# Nanobody substitutions against a HicB family antitoxin

The target was a bacterial HicB family antitoxin from a type II toxin-antitoxin system.

Target sequence: MDYVAKVSREGSQWLVEFPDCPGCATYGNSKAEAQAMAKEALDLWLESELAHGAVPPRPAYDSAKGWRITVEITLAMAIQLRWLREDRNLTQGQLAKMAGVSQQQIAKLERPGGNPTVKTLDAVGKALGMRFTGMFQAA

Starting nanobody, numbered sequentially along the chain: QVQLQESGGGLVQAGGSLRLSCAASGSTDSIYSMGWYRQAPGKQRELVAVIGRGSTYYADSVKGRFTISRDNAKNTVYLQMDSLRPEDTAVYYCNAKVLAPGLKAYWGQGTQVTVSS

Here is the predicted structure of the unmutated complex.
């Protein structure tokens, strides 16, 4: 799951902004530092949205000149589950019943810092009418 | 540190207007963006509007009715709320985000807005 960053130069610094994530920005003193800071800023911005009960925005901005920044995998999974549940107008309790897990387990899956089992993800995915597929790929 | 103080909430009839204010104090030089969230009883907190460096954002539910603005001299952000509806009833929270490693967010205590029919 990727968001595209808009990059500009401000003096000797590289300013990085995420148009899809209002108020998400960082900078670096080199291109490499700015790329590392962009990853951290994006993950922390999305984590803050989830922690404060907001639904994170979907990626929509695309530019050939922008940087494609990948969200940390456990955070990306939490956000995608939140989107899928919200799109179906389900409460966490309703989804838990459908998936055969506790409501507390669903709440943990949708929060930052979750580390769900593959078995739990499969059960929740099936309850949402989705197929979870996990494959190792070369970096 | 940044401290945020909201004001301007209250009771208003549908179709009316309110203007919220959020004054920032403390280490305000590093603030990148300021914005408003709202939370109605039994609902999740919702992003309403953000003003950053040369840009603004509005949630679809408030576009054309709400306007965010900033007075840099006073370190104050405003939310002008026009054509208010009962569904706009919520606690409105001011938020500031600081440009720093680890992106810090600061929150106000909230101000109640109630729109009666």

Every structure and binding outcome here came from prediction, and none from measurement.

## K97F

K97F probably improved binding, according to the prediction. In the binder's CDR3, K97 had rested against target W45, whereas F97 lay against target G23. An uncharged ring plausibly cost less to bury here than a lysine. This candidate became the parent, the design on which further substitutions were made.

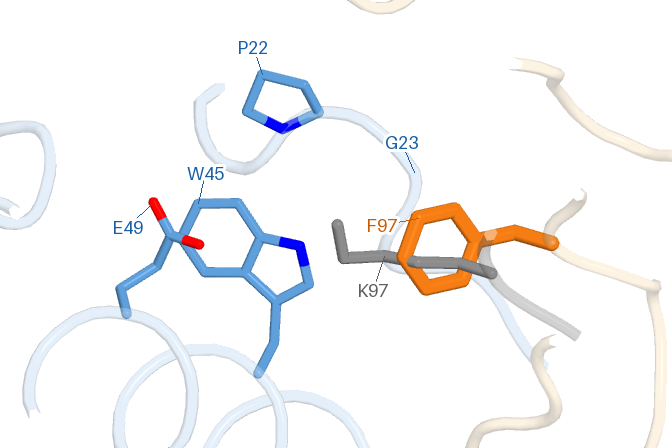
K97F is shown near target P22, G23, W45 and E49, with the old side chain gray, the new one orange and target residues blue. Here and below, any dashes link polar atoms that lie close in one sampled model; the text goes by what most predictions agree on, which may be fewer bonds.

## V50I and Y57F

Predicted binding for the V50I and Y57F candidate was lower than for the parent. Both CDR2 residues had leaned on target P22, but the candidate could not be placed reliably on the target. The bulkier isoleucine or the missing tyrosine hydroxyl might have disturbed that patch, and the two effects could not be separated. The parent was kept.

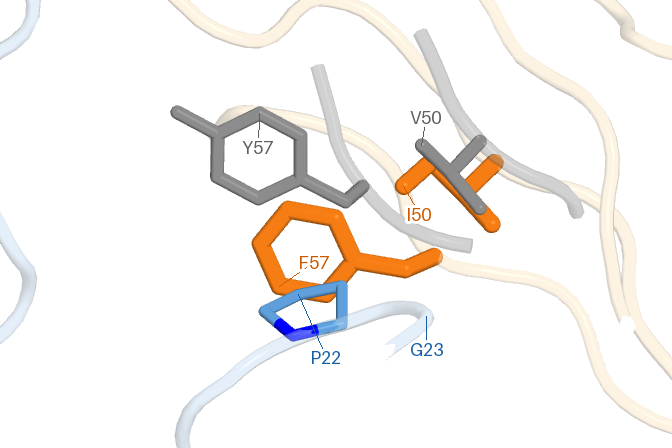
V50I and Y57F are shown with target P22 and G23.

## L99Y

The modelled effect of L99Y was to weaken binding. CDR3 residue L99 had made nonpolar contact with L15 and A25 on the target's strands. No dependable complex emerged with tyrosine, so a poor fit of the larger ring in this version of the loop was only a possibility. The parent retained L99.

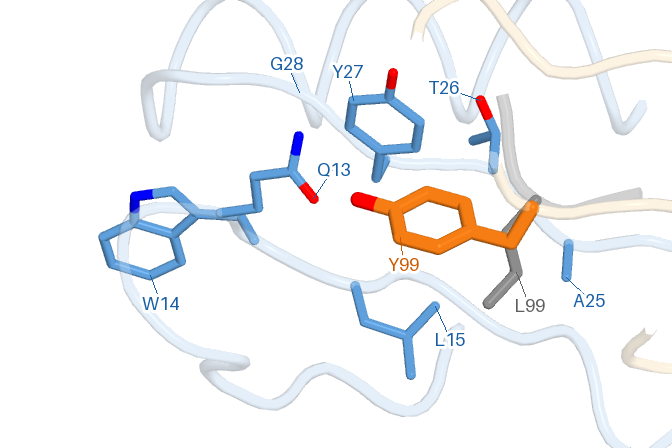
L99Y is laid onto the parent's pose near target L15, A25, T26 and Y27.

## S55K, L99Y and L103P

Here S55K, L99Y and L103P together raised predicted binding. In CDR2, S55 had made no consistent contact, while K55 formed a salt bridge with target E17, although it also approached the like charge of target K6. In CDR3, position 99 exchanged target L15 and A25 for Y27. Position 103 shifted along a target helix, from A41, L44 and W45 to M37, E40 and A41. Binder F97 also gained target A41, and binder P101 lost target Y27.

Since L99Y alone had been unfavorable, the gain seemed to depend on one or both of its companions, perhaps through the new charge pair or a loop reshaped by proline. All three were carried forward.

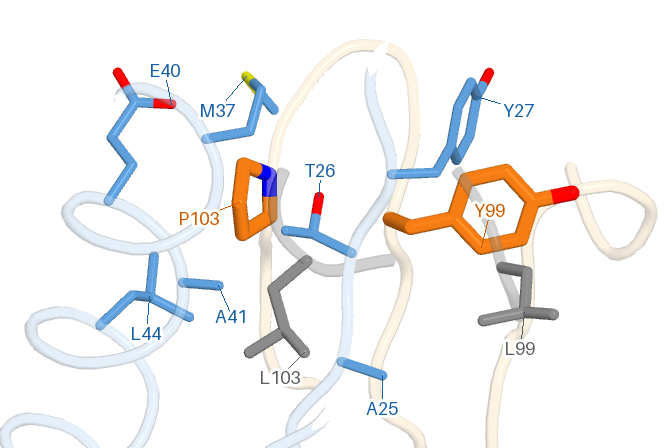
L103P and L99Y are shown with target A25, Y27, M37, E40, A41 and L44.

## A105L

With A105L, the binder was expected to bind more tightly. The small CDR3 alanine had only grazed target L44 and S48, whereas leucine settled against L44, a hydrophobic pairing that likely explained the gain. Elsewhere, binder Y32 gained target G23, binder P103 lost target M37, and binder R45 lost its hydrogen bonds to the backbone of target H52 and G53. L105 joined the parent.

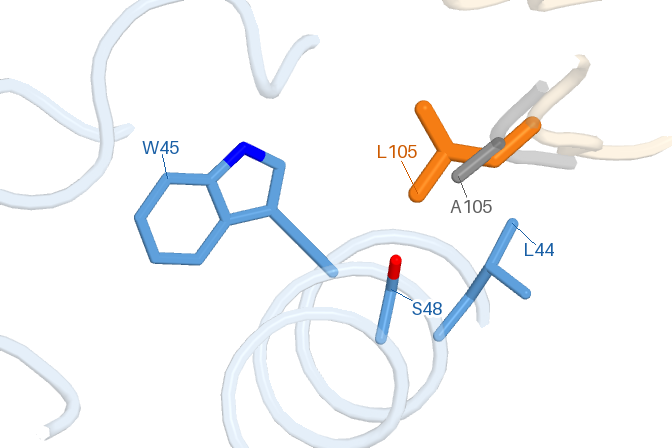
A105L is shown with target L44, W45 and S48.

## Y32H, F97L and Y99R

Note on Y32H, F97L and Y99R: predicted binding went down sharply. In the parent, CDR1 residue Y32 had hydrogen-bonded to target E17 and touched G23 and A25. Binder F97 had nestled among target C24, A41, L44 and W45, and binder Y99 had lain against target Y27.

The candidate gave no trustworthy pose. Shrinking two aromatic side chains and replacing another with a charge may have stripped away too much nonpolar contact, but no single substitution could be blamed. None was kept.

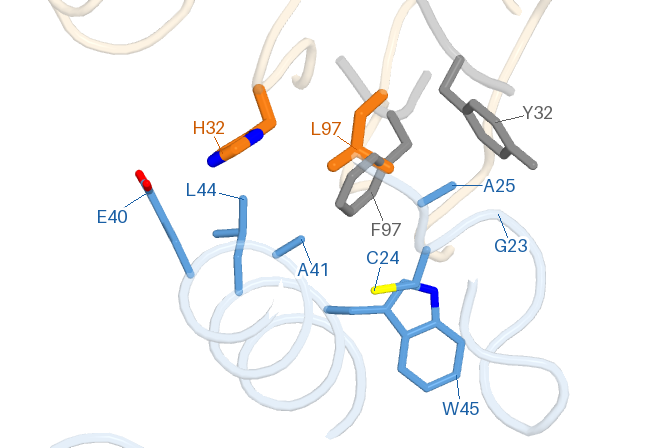
F97L and Y32H are shown with target G23, C24, A25, A41, L44 and W45.

## P101S and K104R

Making P101S and K104R probably compromised binding, as modelled. In CDR3, P101 had brushed target M37, and serine found no lasting contact. Position 104 stayed at the fringe of target L44 as either lysine or arginine. These marginal contacts did not explain the decline, though losing a proline might have loosened the loop. The parent stood.

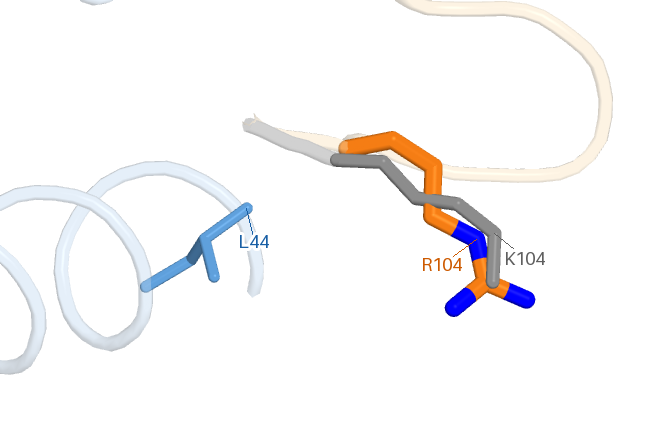
K104R is shown beside target L44.

## R53L and Y57V

Computed binding strength for the R53L and Y57V candidate fell below the parent's. CDR2 residue R53 had lain against target Y27 and hydrogen-bonded to it, while leucine only skimmed target L15. Binder V57 still met target P22, as tyrosine had. Binder F97 gained target G23, and binder K55 no longer sat close to target K6.

The loss of arginine's reach and hydrogen bond was a plausible cause, but the smaller side chain at 57 could also have contributed. Both substitutions were dropped.

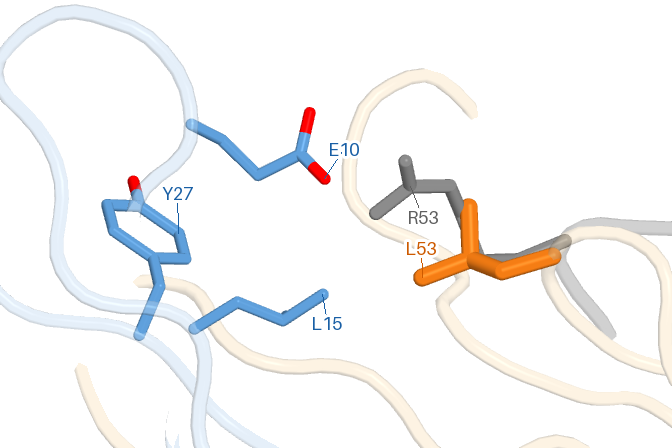
R53L is shown with target E10, L15 and Y27.

## F97K

What F97K did to predicted binding was weaken it severely. Restoring the starting lysine removed the ring that had sat among target C24, A41, L44 and W45, and the binder no longer had a well-defined placement. Together with the earlier K97F result, this suggested that the largely nonpolar patch accommodated a charge poorly. F97 stayed.

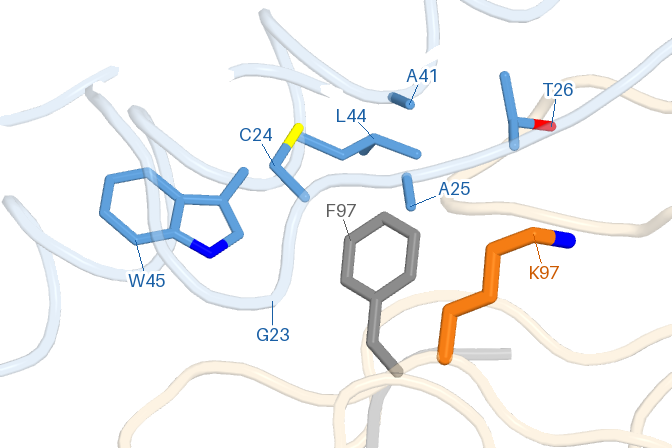
F97K is shown with target C24, A41, L44 and W45.

## Y57W and K104S

Here Y57W and K104S raised modelled binding. Binder W57 rested on target P22 as Y57 had, and binder S104, like K104, made only glancing contact with target L44. With the partners unchanged, the contacts did not reveal the cause. The broader indole may have covered the proline ring better, but removing the lysine could also have helped. Both substitutions entered the parent.

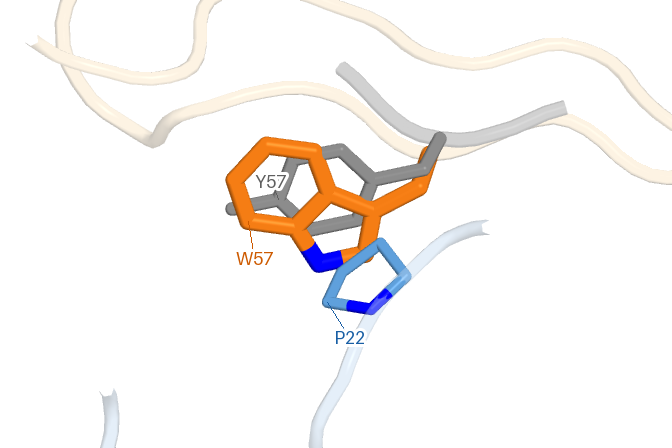
Y57W is shown beside target P22.

## S104D

With S104D, the binder was expected to bind about as tightly as before. Aspartate, like serine, scarcely reached target L44, and binder Y32 lost its contact with target G23. Position 104 seemed peripheral enough to take a negative charge without benefit or penalty. The parent kept S104.

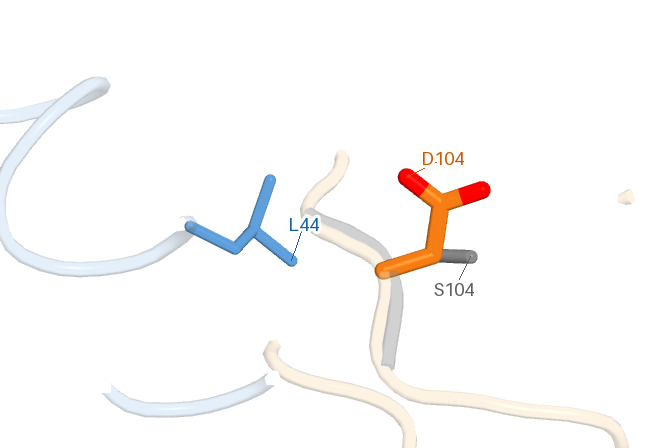
S104D is shown beside target L44.

## S33R, V50L and K55Y

Note on S33R, V50L and K55Y: computed binding dropped steeply. CDR1 residue S33 had fitted against target G23 and hydrogen-bonded to its backbone. Binder V50 had touched target P22, and binder K55 had paired with target E17 while lying near K6.

No reliable arrangement was found for the candidate. Arginine may have been too large for the serine's place, leucine may have crowded the proline, and tyrosine could not preserve a salt bridge. Their shares of the loss remained unknown, and all three were discarded.

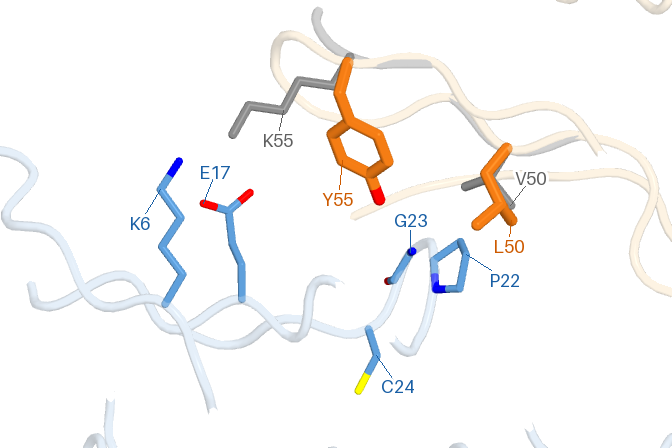
K55Y and V50L are laid onto the parent's pose near target K6, E17, P22, G23 and C24.

## Y32F

Y32F probably left binding much the same, by the prediction. Binder Y32 had hydrogen-bonded to target E17 and lain against E17, G23 and A25. Lacking the hydroxyl, F32 instead met target L15, A25 and Y27, while binder P103 regained target M37. New nonpolar contact may have offset the lost hydrogen bond. The parent retained Y32.

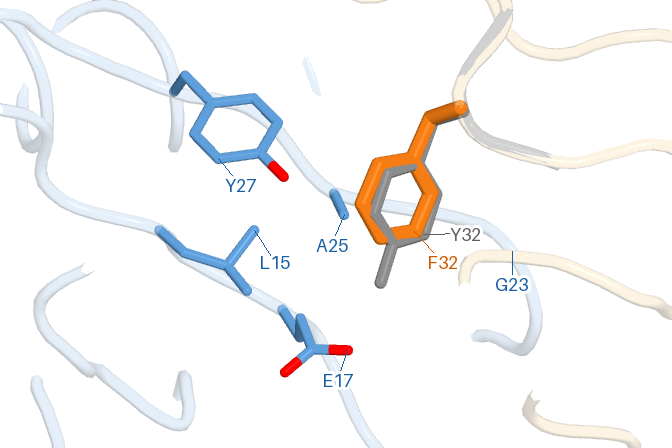
Y32F is shown with target L15, E17, G23, A25 and Y27.

## L105P

Binding for the L105P candidate was predicted to be weaker than for the parent. Proline touched target S48 in place of L44, and binder F97 lost L44 as well. Binder R45 gained a hydrogen bond to the backbone of target H52, and binder W107 also gained one to H52. These apparently did not make up for the hydrophobic contact lost at L44. L105 was kept.

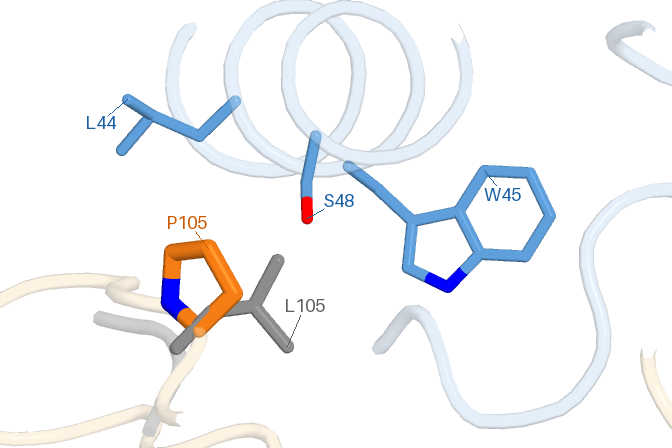
L105P is shown with target L44, W45 and S48.

## P103A

The computed effect of P103A was to weaken binding greatly. Binder P103 had sat against target E40 and A41, whereas alanine met A41 and L44. Binder Y32 lost target G23, and binder F97 lost target C24. Changes beyond the substituted site suggested that proline's constrained backbone had helped to seat CDR3 and its neighbors. The parent was unchanged.

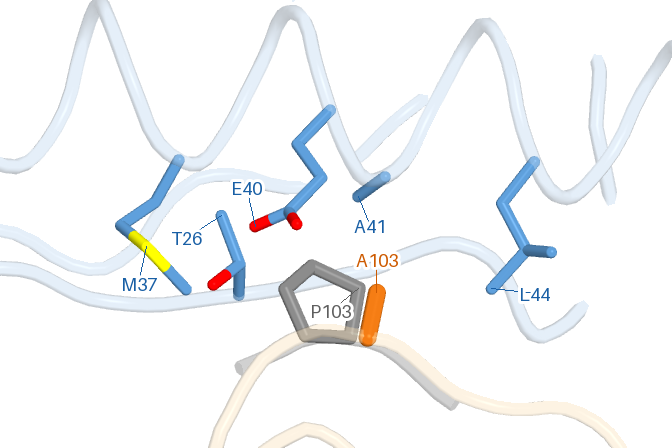
P103A is shown with target M37, E40, A41 and L44.

## Y32M

Here Y32M kept predicted binding roughly steady. Methionine gave up the hydrogen bond to target E17 and the contact with G23, lying instead along target A25, T26 and Y27. Binder Y99 gained target T26, while binder F97 lost target C24. Position 32 therefore seemed to need neither a hydroxyl nor a ring, provided a sizeable nonpolar side chain covered the strand. Y32 remained in the parent.

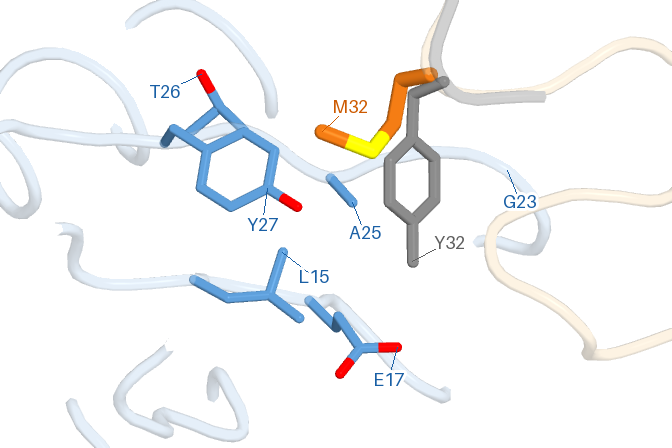
Y32M is shown with target E17, G23, A25, T26 and Y27.

## F97M

With F97M, the binder was expected to hold on about as tightly as the parent. Phenylalanine had contacted target C24, A41, L44 and W45, and methionine retained only A41, so the contacts did not account for the level result. Set beside the lysine results, it suggested that hydrophobic character mattered more here than aromaticity. F97 was retained.

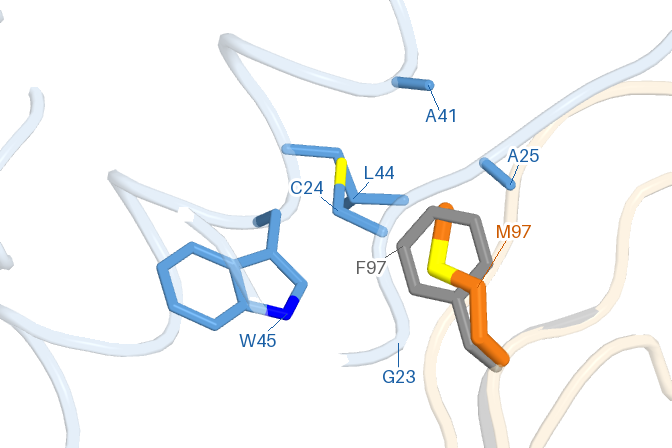
F97M is shown with target C24, A41, L44 and W45.

## P103L

Note on P103L: modelled binding fell far below the parent's. Leucine kept the proline's contacts with target E40 and A41 and added M37, and binder R45 gained a hydrogen bond to the backbone of target H52. Those contacts offered no explanation for the loss.

Both alanine and leucine had now fared much worse, which pointed to proline's backbone geometry rather than side-chain size. This reversal also supported a real contribution from L103P, at least in the present parent. P103 stayed.

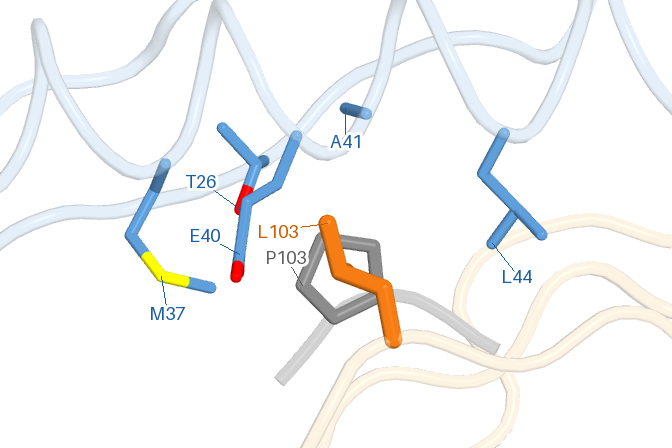
P103L is shown with target M37, E40, A41 and L44.

## The resulting design

The best design overall was the candidate that introduced Y57W and K104S. It carried S55K, Y57W, K97F, L99Y, L103P, K104S and A105L relative to the starting nanobody, and was predicted to bind far better, through a confidently modelled interface.

Final sequence: QVQLQESGGGLVQAGGSLRLSCAASGSTDSIYSMGWYRQAPGKQRELVAVIGRGKTWYADSVKGRFTISRDNAKNTVYLQMDSLRPEDTAVYYCNAFVYAPGPSLYWGQGTQVTVSS

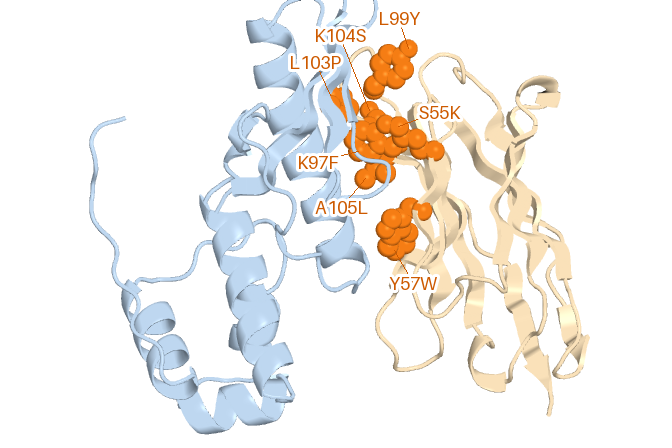
The whole final complex is shown with the target pale blue, the binder pale orange and the side chains that differ from the start as orange spheres.

## What the predictions favored

The clearest preferences lay where CDR3 met the target helix bearing E40, A41, L44 and W45. The predictions favored a hydrophobic phenylalanine or methionine at binder position 97, proline at 103, and leucine at 105 to cover target L44. Binder Y99 lay against target Y27, but was favorable only as part of the set with K55 and P103. Binder position 104 accepted serine or aspartate about equally.

Across the target's strands and adjoining loop, binder position 32 accepted tyrosine, phenylalanine or methionine. The best design also had a small S33 hydrogen-bonded to the backbone of target G23, and L47, V50 and W57 around target P22. Its positively charged R53 and K55 paired with target E10 and E17, respectively. Support for positions 33, 50, 53, 55 and 57 was less direct, because they changed only in combinations. Framework residues, never substituted, completed the interface: Y37 at target E49, Q44 at target E86, and R45 and W107 at target H52.

The predictions argued against lysine at binder position 97, alanine or leucine in place of P103, and proline at 105. They also disfavored replacing the aromatics at 32, 97 and 99 together with smaller or charged residues, and the combinations that enlarged S33 or V50 or removed the positive charge of R53 or K55.